# Reshaping a minibinder for a CBS domain protein

The starting design is a helical minibinder of 87 residues that sits against a CBS domain-containing protein from Planctomycetota.

Target: MSAGAEQLDLHTLLRETVVGDLVLTKVPILAPSDTLTDAADAMCRVSHGSAIICRDNQLVGIVTERDLLRVAADDEDAFDAPIEEIMTSGPQTVTVSAALADAVRLMDQGGYRRLPVVDDHGAPAGVIDVKTVVNFVVEHMPHTVYNQASRRQLTVSRREGA

Starting design: MSEDERELIRLLLREILDGRFDREEIIQVFDIIPEALKSQNVESPEEIDAVAIMDYLLEEFDDDDDDITEELEDVLKKFMKWVDRRR

Predicted starting complex, target first:
Amino acid sequence: MSAGAEQLDLHTLLRETVVGDLVLTKVPILAPSDTLTDAADAMCRVSHGSAIICRDNQLVGIVTERDLLRVAADDEDAFDAPIEEIMTSGPQTVTVSAALADAVRLMDQGGYRRLPVVDDHGAPAGVIDVKTVVNFVVEHMPHTVYNQASRRQLTVSRREGA
Amino acid sequence: MSEDERELIRLLLREILDGRFDREEIIQVFDIIPEALKSQNVESPEEIDAVAIMDYLLEEFDDDDDDITEELEDVLKKFMKWVDRRR
Repeated sequence: MSAGAEQLDLHTLLRETVVGDLVLTKVPILAPSDTLTDAADAMCRVSHGSAIICRDNQLVGIVTERDLLRVAADDEDAFDAPIEEIMTSGPQTVTVSAALADAVRLMDQGGYRRLPVVDDHGAPAGVIDVKTVVNFVVEHMPHTVYNQASRRQLTVSRREGA
Repeated sequence: MSEDERELIRLLLREILDGRFDREEIIQVFDIIPEALKSQNVESPEEIDAVAIMDYLLEEFDDDDDDITEELEDVLKKFMKWVDRRR
């Protein structure tokens, strides 16, 4: 009956899933010459605090709601400026073919709360963030995490072994 | 716990401690952590204590408040240190 056994350990899930298998967060895609007003409008429509900036279908930058708030604090009329003047150029990305474990490593070790995802040609595919990973992992785990009998059994075994 | 699992757990605990997760997201993390622990072949009492800590957290989590308590925060910080020692 080996074909019916599920091996859903977390390590295997993280290593064998590719980023492209996740339901990635869709964010606005804008051009470097679009204005900060355009970015603000686009972010409001999708209720997400980031926009991906593309030129010739290649991801070239990212701008965040925090970036826009910083500019607004200085001068509201500055929102006519092109996005390229304030965007983060050449951000760290992952590809759709990357292992999920590698994206997690980048977020953990690199301090990134979100990573833009590109396809194999450099075109935007969305954004992965920690919540994206949590949702995927929870959806693919067995629903036994709060199983008191299993956890009490583990706890009792440890105490008896003392 | 594999390095891949440790990296995820550390990332999740950091998000909780930084106040980045709401209550529903914290509950989801509590669903994830035991999966990372369940295949440990460990003889260290400190690793066994991590499972007991998670059992205690599940009993002590306060449903009335979106903010974590100071007591939960202290337990999560101890757990983070345990996770970091597995380097």

The binder's first helix lays Leu8, Leu11 and Leu12 on a nonpolar target surface that includes Leu10, Leu14, Val104, Met107, Val130 and Val134. Alongside them, binder Arg10 and Arg14 form salt bridges with target Asp108. From the second helix, Ile32 covers target Val134, Val137 and Val138, while Glu25 pairs with target Lys131.

All structures here, and all judgments of whether binding rises, falls or holds, are computed rather than measured.

## 1. Leu11 to Arg and Leu58 to Phe

Binder Leu11 rests against target Met107, Asp108 and Val130, while Leu58, in the third helix, grazes target Arg151. The predicted effect is strongly negative, and the starting sequence remains the working design.

No reliable placement emerges for this design, so its contacts are unknown. Burying a charge near methionine and valine is probably costly, though Phe58 may contribute.

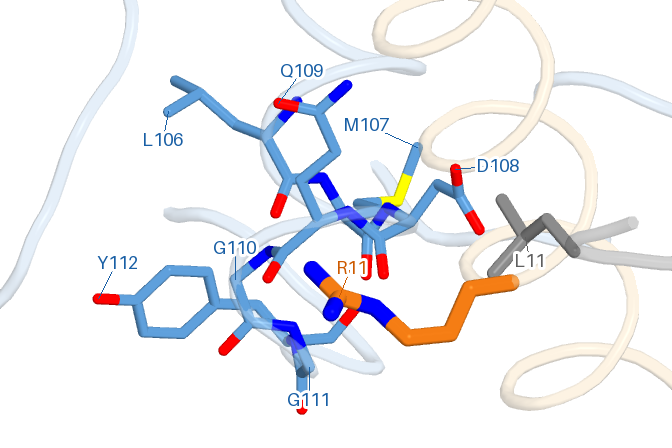
Leu11 (gray) to Arg (orange), overlaid on the earlier pose, with target residues including Met107, Asp108 and Tyr112 in blue. The close-ups each come from a single predicted structure, whose polar contacts are dashed; some don't hold up in repeat predictions, and the text doesn't count them.

## 2. Leu11 to Lys and Met54 to Asn

The same leucine is replaced, now with third-helix Met54, which has no lasting target contact. This pair also has a strongly negative predicted effect and is dropped.

Again the binder cannot be placed with confidence. Lysine could in principle pair with target Asp108, but that seems a poor exchange for leucine's nonpolar packing.

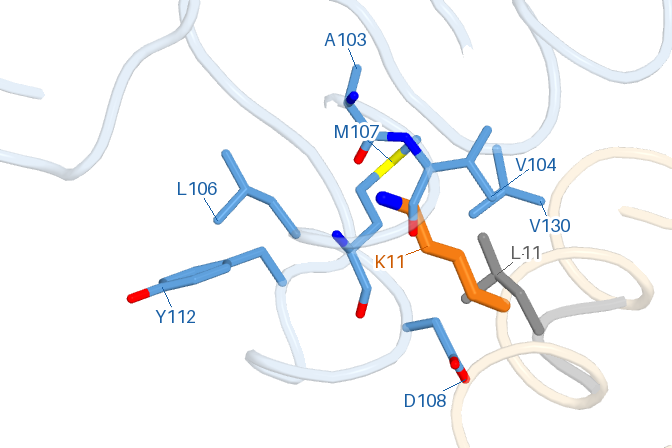
Leu11 to Lys, overlaid on the earlier pose, near target Val104, Met107, Asp108 and Val130.

## 3. Glu7 to Leu and Leu11 to Arg

Binder Glu7, a helical turn from Leu11, forms a salt bridge with target Arg105 and a hydrogen bond with Gln109, but lies against the similarly charged Asp108. The predicted effect is large and negative, so neither replacement stays.

The binder shifts, with Leu7 touching only target Arg105 and Arg11 only Val130. Binder Arg14 also loses its hold on target Asp108. Positive charge at position 11 is common to all the designs tried so far, making it the likely culprit.

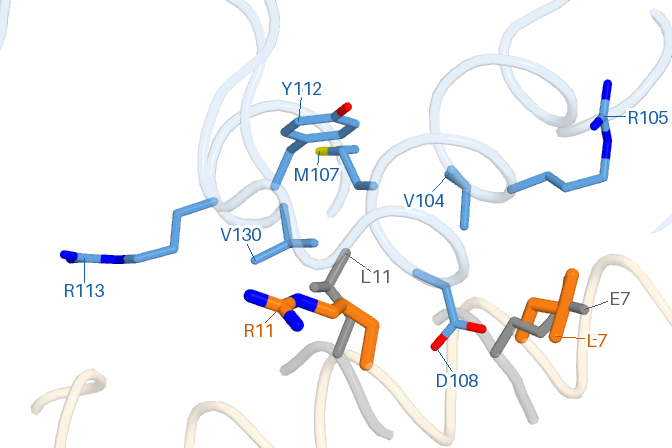
Glu7 to Leu and Leu11 to Arg, with target Arg105, Met107, Asp108 and Val130.

## 4. Glu7 to Asp and Glu15 to Asn

Binder Glu7, beside target Arg105 and Asp108, is shortened. Farther along the helix, Glu15 pairs with target Arg113 and touches Val130. Here the predicted effect is positive, and this becomes the working design.

In a shifted pose, Asp7 still touches Arg105 and remains near Asp108 without pressing against it. Asn15 keeps the Val130 contact, but both it and binder Asp18 now lack salt bridges to Arg113. Smaller side chains may let the helix settle better, though neither replacement can be credited alone.

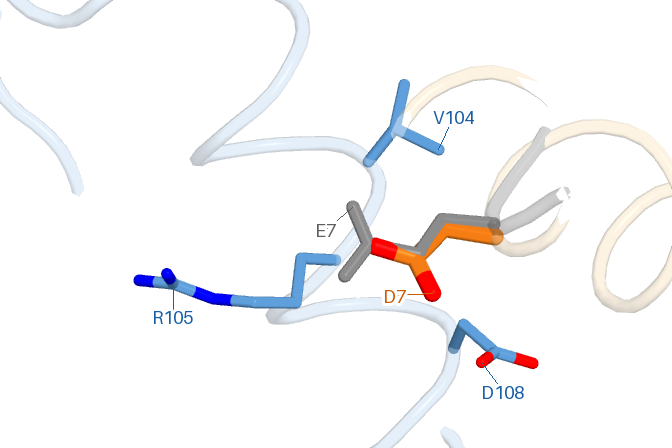
Glu7 to Asp, with the earlier binder overlaid on the new pose, beside target Val104, Arg105 and Asp108.

## 5. Asp31 to Tyr and Asp63 to His

On the second helix, Asp31 brushes target Met141, Tyr146 and Arg151; on the third, Asp63 touches target Thr155. The predicted effect is about neutral, and the working design stands.

The binder moves, and Tyr31 lies against target Gln148, hydrogen bonding to its backbone, while His63 makes no regular contact. Gain and loss may cancel, or both may matter little.

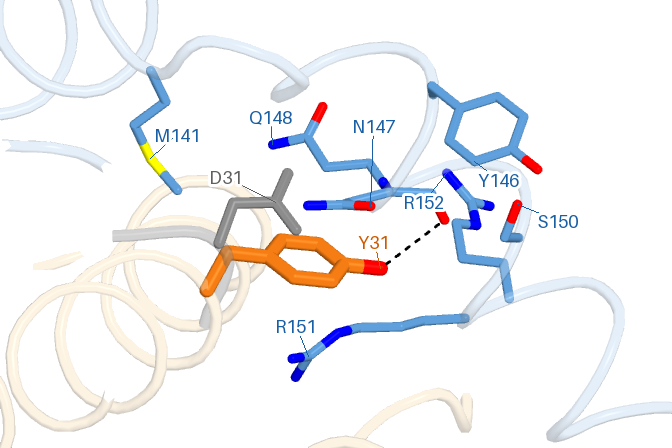
Asp31 to Tyr, with target Met141, Tyr146, Gln148 and Arg151.

## 6. Arg14 to Phe and Asp31 to Tyr

Binder Arg14 holds target Asp108 by a salt bridge and a hydrogen bond to its backbone, whereas Asp31 is only lightly engaged. Replacing both is roughly neutral in the prediction, and neither change is kept.

The pose shifts, Phe14 finds no stable partner, and Tyr31 merely skims target Met141. Arg14's bonds therefore appear dispensable here.

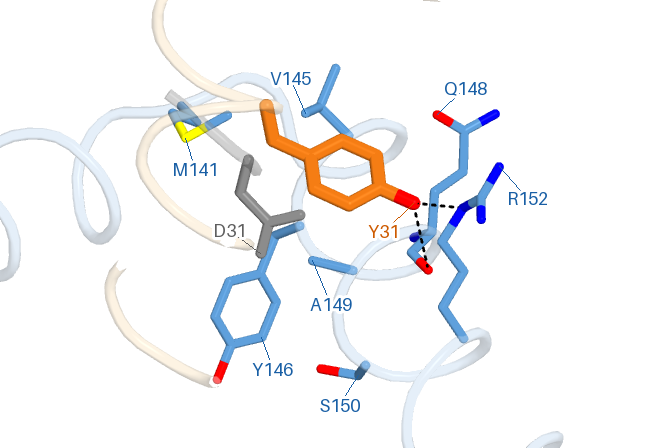
Asp31 to Tyr, with target Met141, Val145, Tyr146 and Gln148.

## 7. Asp4 to Ala and Pro34 to Arg

Early in the first helix, Asp4 hydrogen bonds to target His11, pairs with Arg15 and touches Ala101. Pro34, within the second helix, has no persistent target contact. The predicted effect is positive, and both replacements enter the working design.

Ala4 nestles against target Leu14, and although Arg34 finds no partner, its neighbor Glu35 now reaches target Leu8. A small nonpolar group may suit position 4, and removing a proline may steady the second helix. Either could explain the gain.

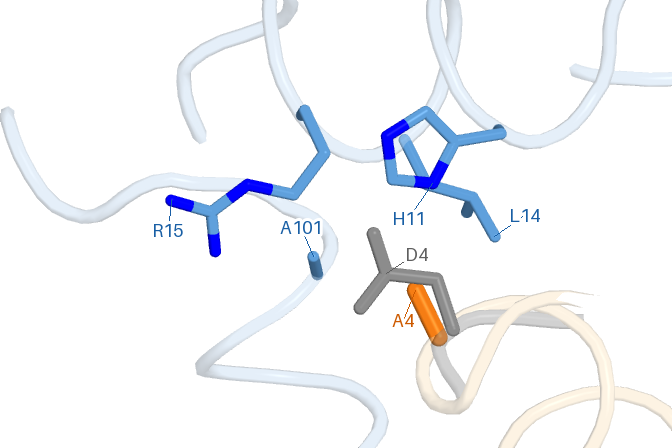
Asp4 to Ala, among target His11, Leu14, Arg15 and Ala101.

## 8. Ser2 to Thr and Lys38 to Val

Ser2, just ahead of the first helix, touches and hydrogen bonds to target His11. Second-helix Lys38 only just reaches target Gln7. With a positive predicted effect, this pair is carried forward.

Thr2 retains the hydroxyl group and both interactions with His11, and Val38 remains marginal. These essentially unchanged contacts do not explain the improvement.

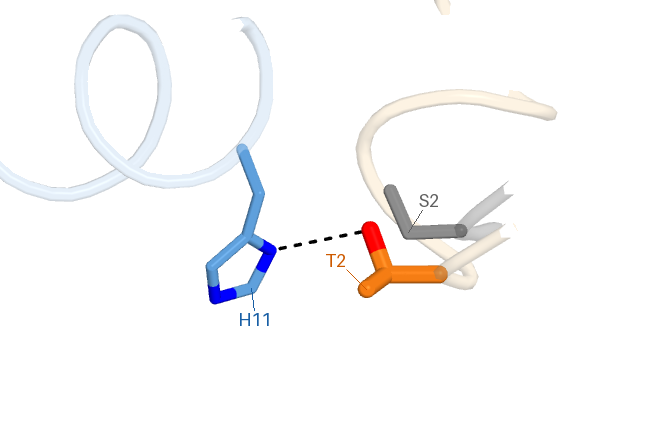
Ser2 to Thr beside target His11.

## 9. Glu5 to Gln and Glu25 to Leu

Binder Glu5 lies against target Leu10 and His11, hydrogen bonding to the latter's backbone, and Glu25 forms its salt bridge with target Lys131. The predicted effect is negative, so both glutamates stay.

Gln5 keeps the packing without the hydrogen bond. Leu25 touches target Lys131 and Val134 but cannot pair charges, and binder Phe21 loses contact with both. The cost may come from either missing carboxylate or from disturbing Phe21.

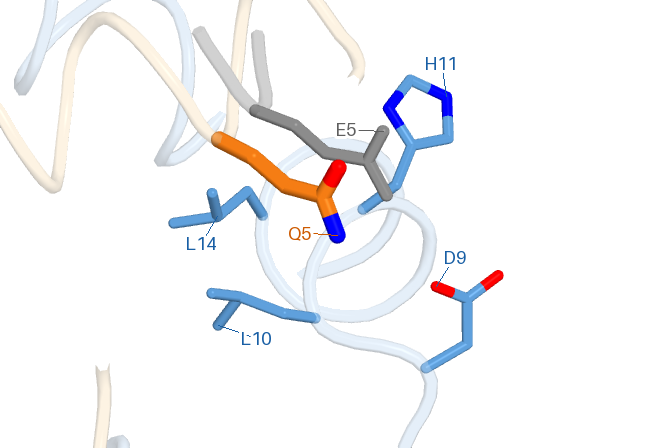
Glu5 to Gln, with target Asp9, Leu10, His11 and Leu14.

## 10. Arg14 to Lys and Ala52 to Glu

Binder Arg14 grips target Asp108, while third-helix Ala52 lies outside the interface. The prediction comes out about neutral, leaving the working design unchanged.

Lys14 reproduces both the salt bridge and the backbone hydrogen bond, suggesting that either positive side chain can serve. Binder Leu12 loses contact with target Val134 at no evident cost.

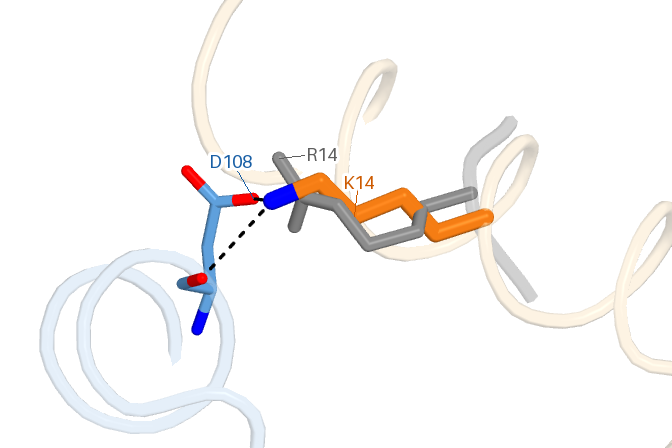
Arg14 to Lys beside target Asp108.

## 11. Val29 to Ala and Asp84 to Arg

Val29, in the second helix, makes glancing contact with target Val134, and Asp84, in the fourth, has no regular partner. This design is set aside because its predicted effect is negative.

Neither new residue engages the target. Binder Leu12 and Phe21 both lose target Val134, although Gln28 gains it. Val29 may support the side chains around it, but an effect of Arg84 cannot be excluded.

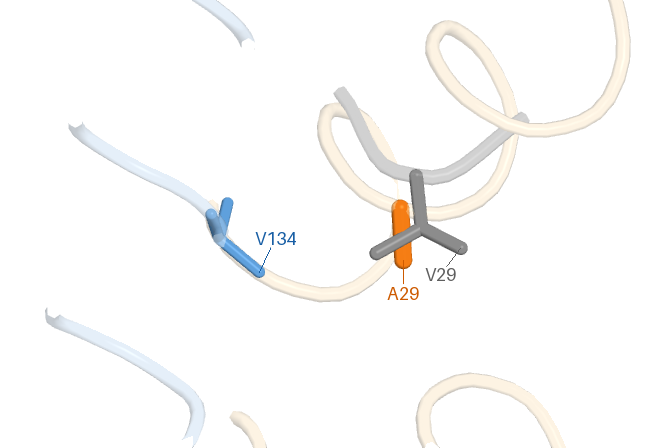
Val29 to Ala near target Val134.

## 12. Leu11 to Ile and Glu35 to Met

Binder Leu11 sits on target Met107, Asp108 and Val130, and Glu35 touches target Leu8 and Met141. The predicted effect is negative, and the pair is not adopted.

Ile11 adds target Val104, and Met35 exchanges target Leu8 for His143. Meanwhile binder Leu12 loses target Val134, and Ile32 loses Val138. Isoleucine branches nearer the backbone than leucine and may disturb the fit, though Met35 could be responsible instead.

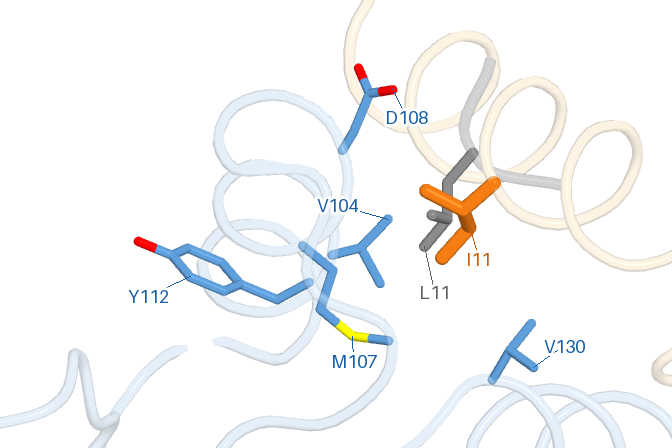
Leu11 to Ile, among target Val104, Met107, Asp108 and Val130.

## 13. Arg23 to His and Glu24 to Asp

Neither of these second-helix residues consistently meets the target. Their replacement has an essentially neutral predicted effect and is not retained.

His23 stays unengaged and Asp24 just brushes target Arg152, as might be expected of tolerant positions outside the main interface.

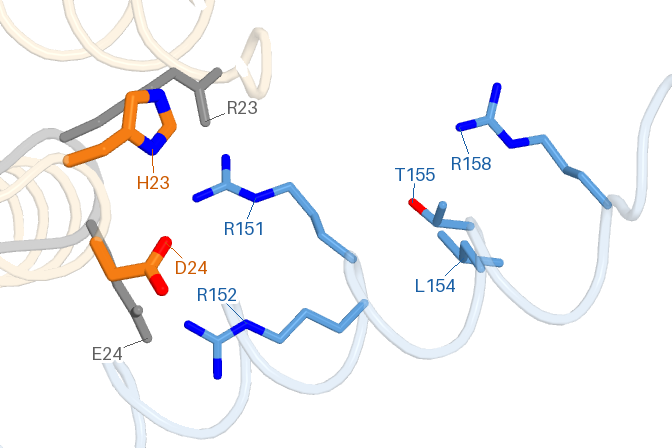
Arg23 to His and Glu24 to Asp, with target Arg151, Arg152 and Thr155.

## 14. Asp7 to Tyr and Leu11 to Met

In the working design, Asp7 now has a salt bridge to target Arg105, and Leu11 keeps its usual site by target Met107 and Val130. The predicted effect is negative, so both remain.

Tyr7 spreads over target Arg105, Asp108 and Gln109, trading the salt bridge for a hydrogen bond to Gln109. Met11 additionally reaches target Val133. However, the binder shifts and its Leu12 leaves target Val134, so the larger or longer side chains may be displacing the helix.

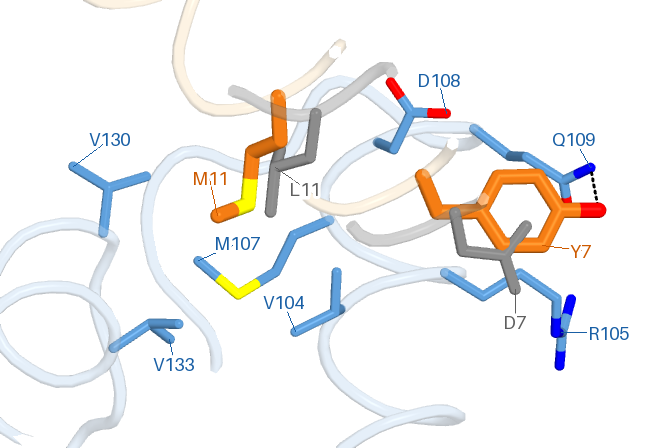
Asp7 to Tyr and Leu11 to Met, with target Arg105, Met107, Gln109, Val130 and Val133.

## 15. Glu3 to Ala and Asp31 to Glu

At this stage, first-helix Glu3 forms a salt bridge with target Arg105, and Asp31 forms one with target Arg151. The predicted effect is close to neutral, and the working design is kept.

Ala3 loses contact, and Glu31 only grazes target Met141 and Arg151. Both bridges seem to add little, perhaps because water competes well for exposed charges.

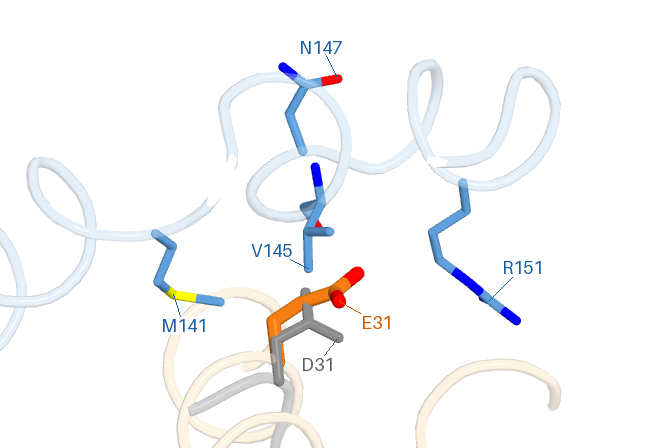
Asp31 to Glu, with target Met141, Val145, Asn147 and Arg151.

## What this target wants from a binder

Design 8 is the best overall, with a large predicted improvement over the start. It carries Ser2 to Thr, Asp4 to Ala, Glu7 to Asp, Glu15 to Asn, Pro34 to Arg and Lys38 to Val.

Final design: MTEAERDLIRLLLRNILDGRFDREEIIQVFDIIREALVSQNVESPEEIDAVAIMDYLLEEFDDDDDDITEELEDVLKKFMKWVDRRR

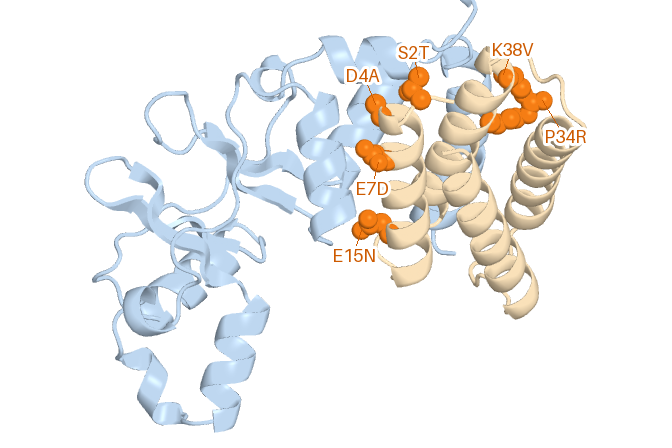
The final complex, with the target in pale blue, the binder in pale orange and side chains that differ from the start as orange spheres.

The predictions favor a nonpolar center: binder Leu8 on target Leu10, Leu14 and Val104, Leu11 on Met107 and Val130, and Phe21 and Ile32 across the target valines from Val130 to Val138. Of these, only position 11 was varied, always with another replacement, and leucine fared best each time.

Around that center, the favored design has small residues at binder positions 4, 7 and 15 (Ala, Asp and Asn), Thr2 against target His11, Val38, and no proline at 34. These arrived in pairs, so their separate contributions are unknown. The predictions also favor keeping binder Glu5 by the backbone of target His11, Glu25 opposite target Lys131, and Val29 near target Val134. Binder positions 3, 14, 23, 24 and 31 appear tolerant.

Above all, the predictions argue against positive charge at position 11. They also discourage enlarging side chains merely to add contacts, since the fit of the two helices seems to matter more than many of the salt bridges at their edges.